The binder, an antibody Fv, covers a helix, a neighboring strand and nearby loops on an AsnC-family transcriptional regulator from Pseudomonadota. This surface offers a cluster of phenylalanines, a run of arginines along the strand and several glutamates.

Target sequence: MTFIVMVELERERIDQLDAFRRIVRKEVQVQQCYYVTGEADFTLICTARNMADFEALTQRLFFENANVRRFRTSVVMDRAKVGLSVSTEEE

Starting binder: VH: QVQLQESGPGLVKPSETLSLTCTVSGGSIRYNDWSWVRQPPGKGLEWIGYIEHDGRTYYNPSLKSRLTISVDMSKSQFSLTLSSATAADTAVYYCARILIYDDLVIARYWGQGTLVTVSS VL: DIVMTQSPLSLPVTPGEPASISCRSSQSLVFSLGRNALAWYLQKPGQSPQLLIYLASRRSSGVPDRFSGSGSGTDFTLKISRVEAEDVGVYYCMQNFKYPPTFGQGTRLEIK

Here is the predicted structure of the unmutated complex.
Amino acid sequence: MTFIVMVELERERIDQLDAFRRIVRKEVQVQQCYYVTGEADFTLICTARNMADFEALTQRLFFENANVRRFRTSVVMDRAKVGLSVSTEEE
Amino acid sequence: QVQLQESGPGLVKPSETLSLTCTVSGGSIRYNDWSWVRQPPGKGLEWIGYIEHDGRTYYNPSLKSRLTISVDMSKSQFSLTLSSATAADTAVYYCARILIYDDLVIARYWGQGTLVTVSS
Amino acid sequence: DIVMTQSPLSLPVTPGEPASISCRSSQSLVFSLGRNALAWYLQKPGQSPQLLIYLASRRSSGVPDRFSGSGSGTDFTLKISRVEAEDVGVYYCMQNFKYPPTFGQGTRLEIK
């Protein structure tokens, strides 16, 4: 199963953002992590075997993280298109 | 670690306004969501309401008509006012920092609590 | 509001023995993907409440393995496999499915 998670942190200090990045980098079930504009601070692409496995993941990454004030989960129902390439043809 | 401390008068007369302040240390008042919960003596817990970091408030409907929750960023404080106090408002009042997950609210970090008695 | 009903309201226990507390909601707490919006709190004597369990079965940080939560829908259980003296206090279930969150009446756990 694939999940998209929007995470909002207490971001008063840069060390809190770096601490979150370190936790996420160690986590094999987090496939992608983006520092984003807008209401969320990070957007994660996560994988899990099932919903119970995903809840265990959110517990250790977000619920147990004192710097997380909010997270919102979306279950990916279909991977209609996946890619990160950017065209360089104009140059 | 986030620390929360309630303060205010311990005694309020009937019909007057009950006012409490929660002082926040070890965390950001600006980037967090905050709640009040109360516990009448010898009874269970009652959720009062919360305020989100952007100033939106969500009140228990049973108290909504008398209730105001607000934030003072300059003092790192948030507050509760409850107008037209009655003896039923006698309780230990807790402030708390909340976590919101998938639109569910939960109080994770609690203050020590302060007793407010509404009596003549 | 969703009404939360706990039993028993008083629970004397011999140290080292198991304990079980029941919680029933007036409506189902199942939300997205089969998850249950139920939490358990412990209020030790003279202290503020502390979170033990969320999502019916997930232990909060620092909560010992002897605490476990189970149940689904309207019927939930908190179990302590071996009660210790430090477990004394009042246990509350809470629903956060529909605003406002509401609490059970509490179960006072005491050492015999």

Every structure and outcome here is a computed view of the interface, and none is a laboratory measurement. Numbering is sequential along each chain, without an antibody scheme. Binder residues are marked heavy or light; unmarked residues belong to the target. Each design is built from the template, the best design so far.

Initially, heavy I100 and D102 in CDR-H3 pair with the target strand's backbone at R69 and F71. CDR-H1 meets the E10 loop, while the light chain lies along the helix.

## Design 1: heavy 108

With heavy R108->K, the binder likely ranks above the starting template. The arginine hydrogen-bonds to the F63 backbone and forms a salt bridge with E64. Lysine keeps the hydrogen bond and trades the bridge for packing against F63, apparently a profitable exchange. This becomes the template.

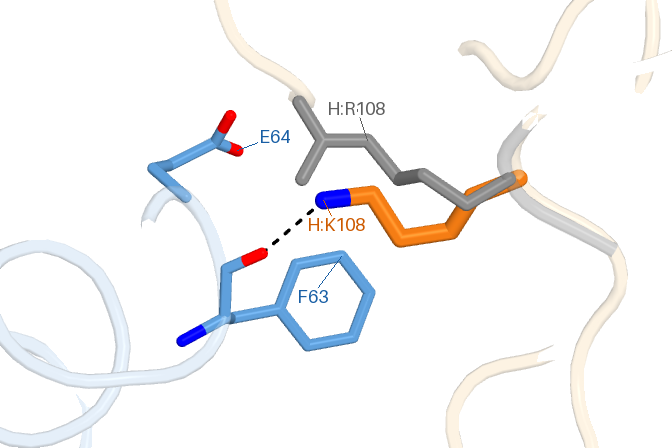
Heavy R108->K near F63 and E64, with the old side chain gray, the new orange and target residues blue. Throughout, dashed lines are the polar contacts of just the one model drawn; the discussion ignores those that don't recur across predictions.

## Design 2: heavy 31, 97, 99; light 58

Against the template, heavy Y31->K, R97->D and L99->Y with light R58->K likely lose heavily on binding. The binder cannot be placed reliably, so its new contacts are unknown. Disturbing heavy L99's hydrophobic seat among F63, V68 and F71 is one possible cause.

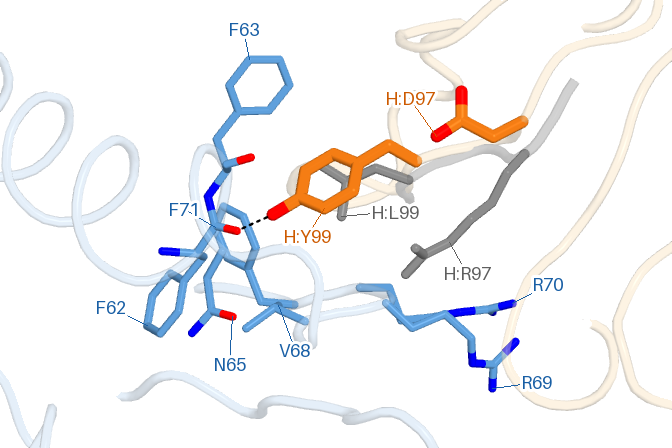
Heavy L99->Y and R97->D near F63, V68 and F71.

## Design 3: heavy 28, 52, 98; light 58

The variant with heavy S28->N, E52->Q and I98->Q plus light R58->H is predicted to bind far more weakly than the template. Neutral glutamine cannot reproduce heavy E52's salt bridge with R70, but without a dependable structure the cause stays open.

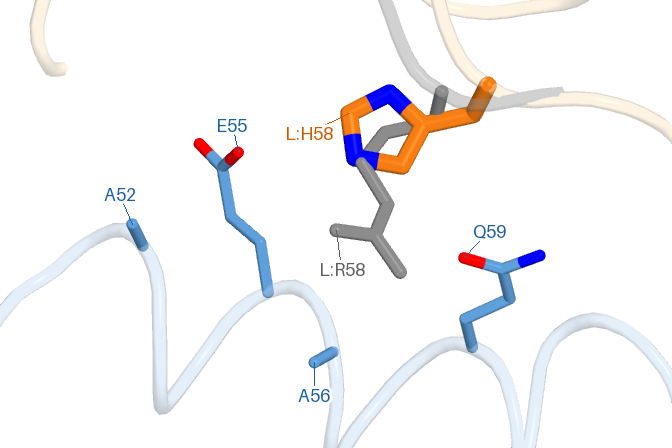
Light R58->H near E55, A56 and Q59.

## Design 4: heavy 101

In modelled binding, heavy Y101->Q makes the binder superior to the template. Tyrosine rests against F63 and F71, glutamine against F71 alone, and heavy D102 loses a hydrogen bond to T73. These contacts do not explain the gain. The glutamine is carried forward.

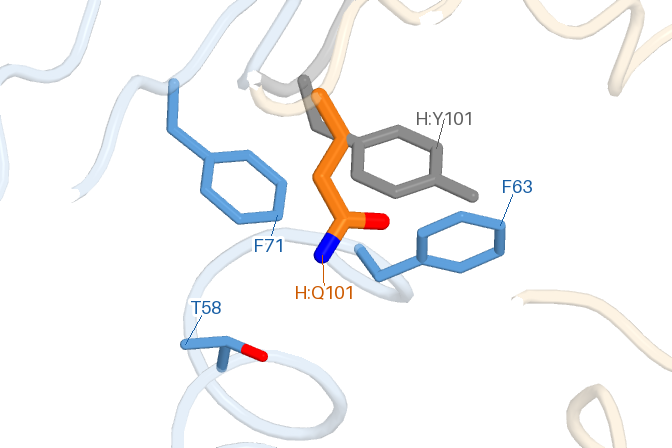
Heavy Y101->Q near T58, F63 and F71.

## Design 5: heavy 28, 32, 102, 103

Once heavy S28->E, N32->F, D102->L and D103->Y are introduced, binding is expected to fall far below the template's. No trustworthy arrangement emerges. Removing both aspartates plausibly hurts, since heavy D102 hydrogen-bonds to the T73 backbone and heavy D103 pairs with R70 and R72.

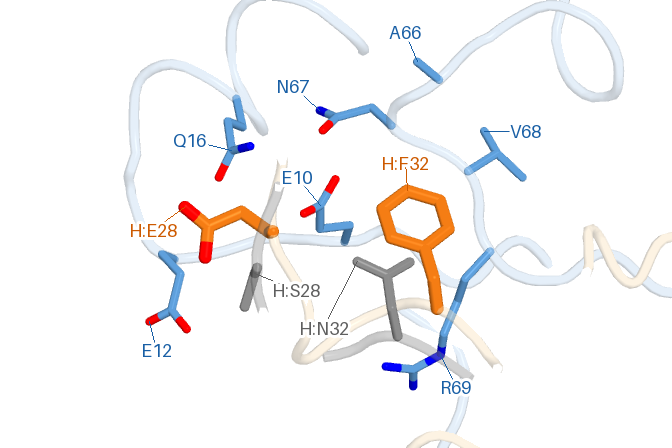
Heavy S28->E and N32->F near E10 and E12, laid onto the template's pose.

## Design 6: heavy 99, 100; light 54, 61

For heavy L99->T and I100->P with light Y54->W and S61->G, predicted affinity declines sharply from the template's. The binder's placement is uncertain. Proline lacks the amide hydrogen used in strand pairing, making it a suspect, though its effect is not isolated.

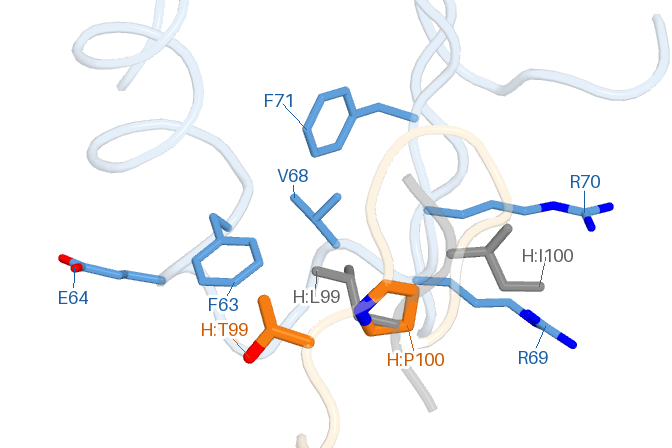
Heavy L99->T and I100->P near R69, R70 and F71.

## Design 7: heavy 99; light 60

With heavy L99->F and light S60->V, predicted binding ranks above the template's. Phenylalanine keeps leucine's partners and also reaches F62. Valine settles against F63, where serine only grazed Q59 and E64. Heavy D102 regains its T73 bond, while heavy I106 leaves F63. Either substitution may improve hydrophobic burial, and both enter the template.

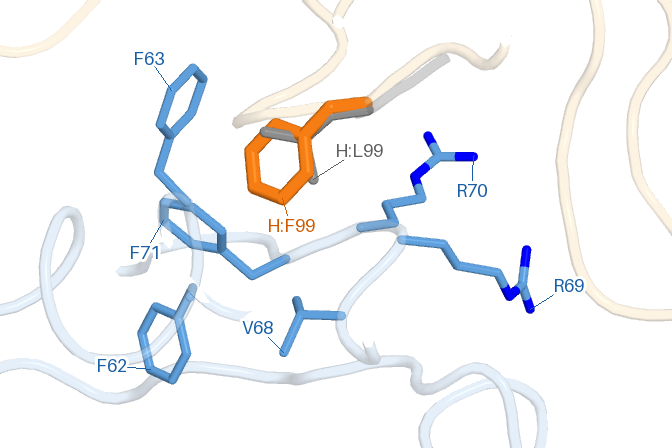
Heavy L99->F near F62, F63 and F71.

## Design 8: heavy 31, 100

Against the template, heavy Y31->Q with I100->D likely loses on binding. Glutamine retains E10 but gives up tyrosine's packing on R11 and E12. Aspartate preserves the strand pairing and adds salt bridges to R70 and R72, which may not repay the lost packing and the cost of desolvating a charge.

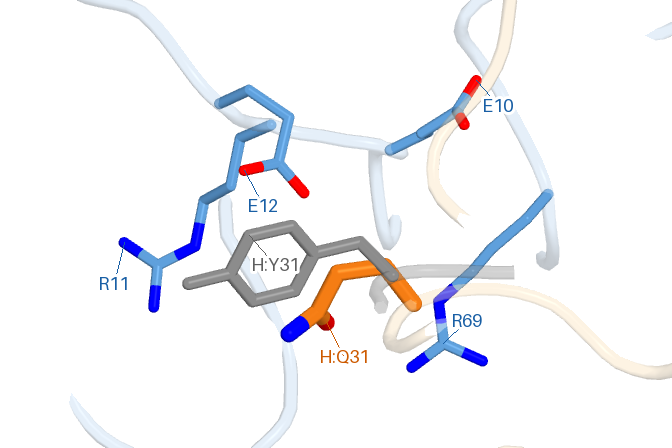
Heavy Y31->Q near E10, R11 and E12.

## Design 9: heavy 53

The heavy H53->N variant is predicted to be neither stronger nor weaker than the template. Both side chains lean on R69 and hydrogen-bond to it, suggesting that either polar group serves. Histidine stays.

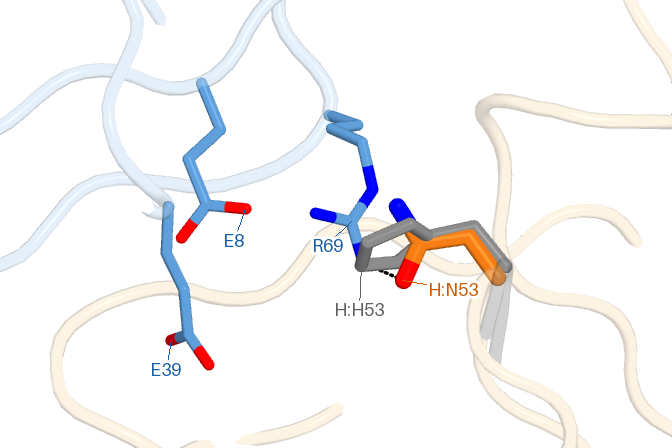
Heavy H53->N near E8, E39 and R69.

## Design 10: heavy 103; light 33, 54, 61

In computed binding, heavy D103->M with light L33->I, Y54->F and S61->N leaves the binder far inferior to the template. Methionine forfeits the R70 and R72 salt bridges, isoleucine loses M51 and V75, and heavy D102 drops a T73 bond. Light 54 and 61 keep their contacts, so they seem less responsible.

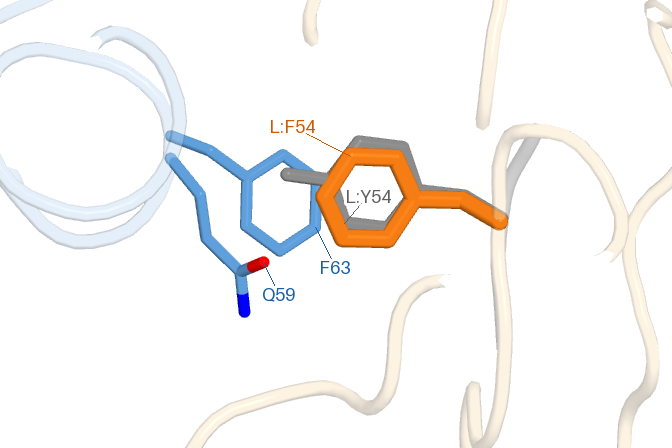
Light Y54->F near Q59 and F63.

## Design 11: heavy 28, 31, 97, 103

Once heavy S28->R, Y31->F, R97->H and D103->S are made, binding is expected to drop steeply from the template's. Arginine brings positive charge close to R11 and R13, histidine loses the A66 backbone bond, and serine abandons the R70 and R72 salt bridges. Phenylalanine keeps most of tyrosine's contacts, so poorer charge matching is the likelier explanation.

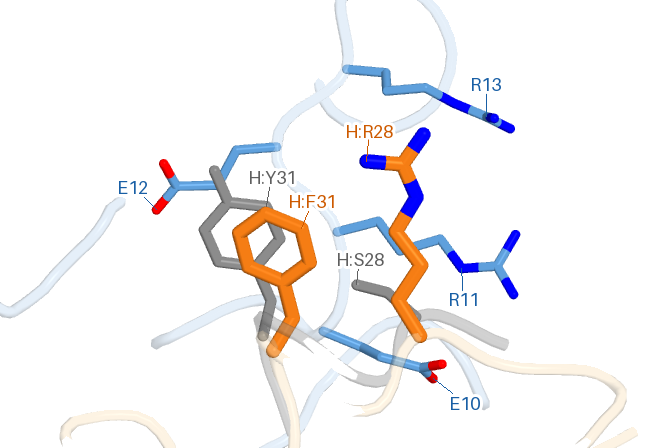
Heavy Y31->F and S28->R near E10, R11 and R13.

## Design 12: heavy 31, 98, 109; light 58

For heavy Y31->W, I98->L and Y109->L with light R58->L, predicted affinity improves on the template's. Tryptophan covers E10 and R11 but loses E12 and the backbone bond to R69. Heavy 98 and 109 make little contact before or after. Light L58 lies against E55 and Q59, and light Y54 takes over from the arginine in hydrogen-bonding to Q59. No single substitution can be credited; all four are kept.

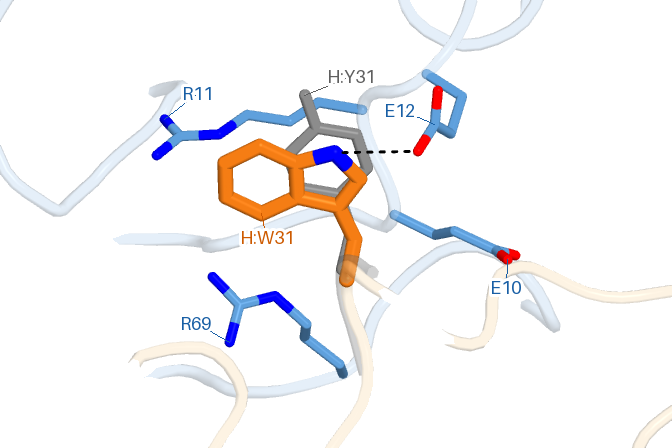
Heavy Y31->W near E10, R11 and R69.

## Design 13: heavy 32, 99; light 54, 58

With heavy N32->F and F99->H plus light Y54->W and L58->M, the binder likely ranks far below the template. The smaller, more polar histidine loses F62, V68 and R69. Hydrogen bonds vanish from heavy 28 and 32 to E10, heavy I100 to R69, and light 54 to Q59. Methionine keeps leucine's contacts, so the other substitutions probably account for the loss.

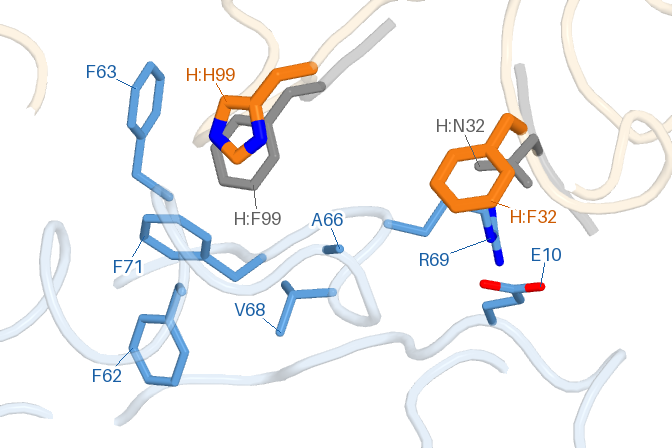
Heavy F99->H and N32->F near E10, F63 and F71.

## Design 14: heavy 101, 108

Against the template, heavy Q101->S with K108->V likely loses badly on binding. Packing on F71 and F63 persists, but valine cannot make lysine's hydrogen bond to the F63 backbone, and light Y54 loses its Q59 bond. Those polar links may matter, as may the shortening of heavy 101.

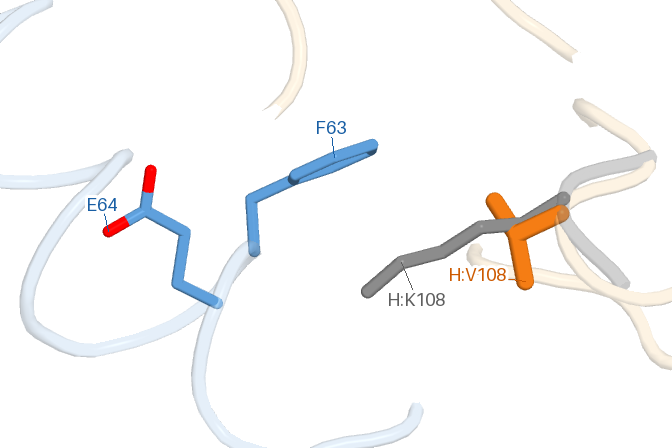
Heavy K108->V near F63 and E64.

## Design 15: heavy 27; light 61

The variant with heavy G27->R and light S61->A is predicted to bind about as well as the template. Where glycine only brushes E10, arginine forms a salt bridge, touches A66 and hydrogen-bonds to N67. Alanine stays against E64 and adds a backbone bond. The extra contacts do not explain the tie, and neither substitution is kept.

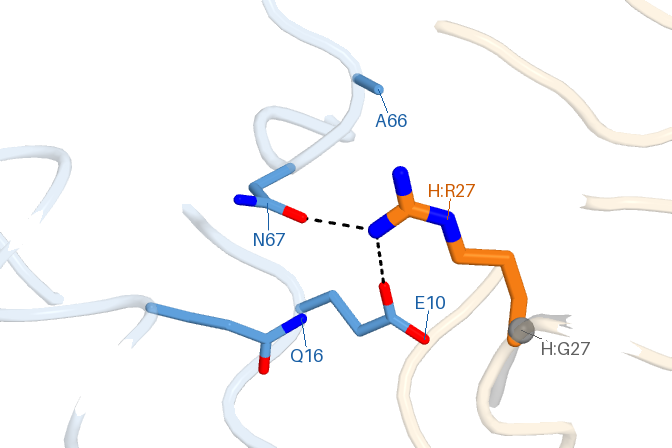
Heavy G27->R near E10, A66 and N67.

## Design 16: heavy 98; light 58

In modelled binding, heavy L98->D with light L58->I is inferior to the template. Aspartate loses leucine's faint touch on R69, and heavy D103 loses its R70 bridge. Light 58 and Y54 both part from Q59. New polar links from heavy Q101 and light R35 to E55 apparently fail to compensate.

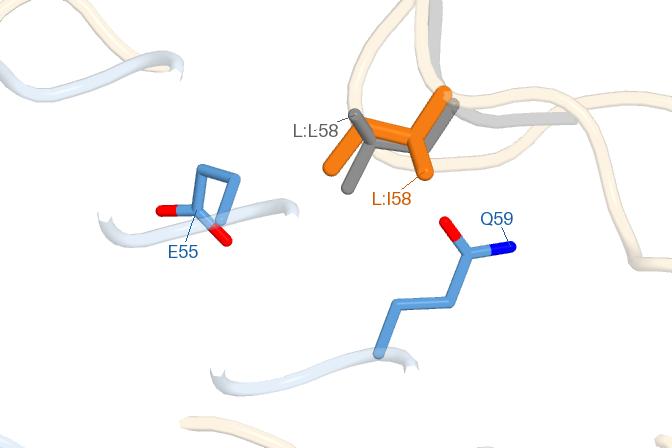
Light L58->I near E55 and Q59.

## Design 17: heavy 102

Once heavy D102->T is made, binding is expected to decrease greatly relative to the template. Threonine keeps the F71 backbone pairing and adds a backbone bond to R70, but loses the T73 hydrogen bonds. Heavy D103 also loses R72, and heavy F99 leaves R69, suggesting that the aspartate positions the surrounding loop.

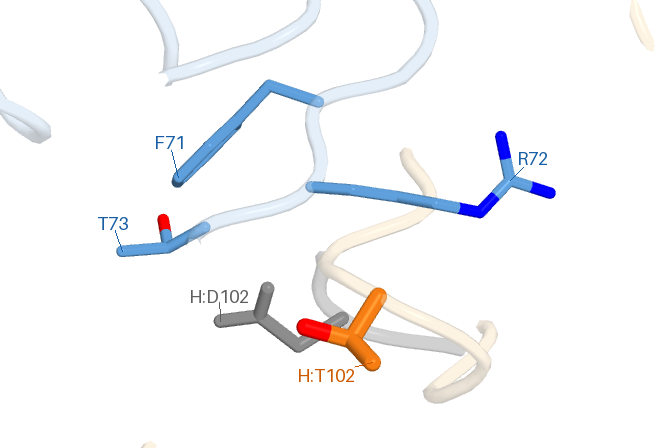
Heavy D102->T near F71, R72 and T73.

## What the predictions favor

Design 12 is the best overall, with a confidently modelled interface and far better predicted binding than the start. It carries heavy Y31->W, I98->L, L99->F, Y101->Q, R108->K and Y109->L, plus light R58->L and S60->V.

Final binder: VH: QVQLQESGPGLVKPSETLSLTCTVSGGSIRWNDWSWVRQPPGKGLEWIGYIEHDGRTYYNPSLKSRLTISVDMSKSQFSLTLSSATAADTAVYYCARLFIQDDLVIAKLWGQGTLVTVSS VL: DIVMTQSPLSLPVTPGEPASISCRSSQSLVFSLGRNALAWYLQKPGQSPQLLIYLASLRVSGVPDRFSGSGSGTDFTLKISRVEAEDVGVYYCMQNFKYPPTFGQGTRLEIK

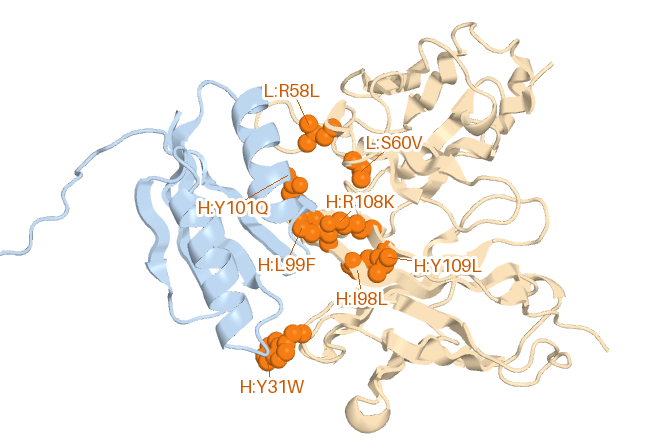
The final complex, with the target pale blue, the binder pale orange and changed side chains as orange spheres.

The predictions favor a CDR-H3 that pairs with the target strand through heavy 100 and 102, with aspartates at heavy 102 for T73 and heavy 103 for R70 and R72. Single substitutions support heavy D102, Q101 and K108. Combined ones suggest phenylalanine at heavy 99 and valine at light 60 around F63, an aromatic at heavy 31 over the E10 loop, and light Y54 and L58 beside Q59.

They appear to disfavor proline in the paired strand, polar residues at heavy 99, positive charge at heavy 28 and removal of either aspartate. Added salt bridges alone do not assure a predicted gain, so they should not come at the expense of existing packing and hydrogen bonds.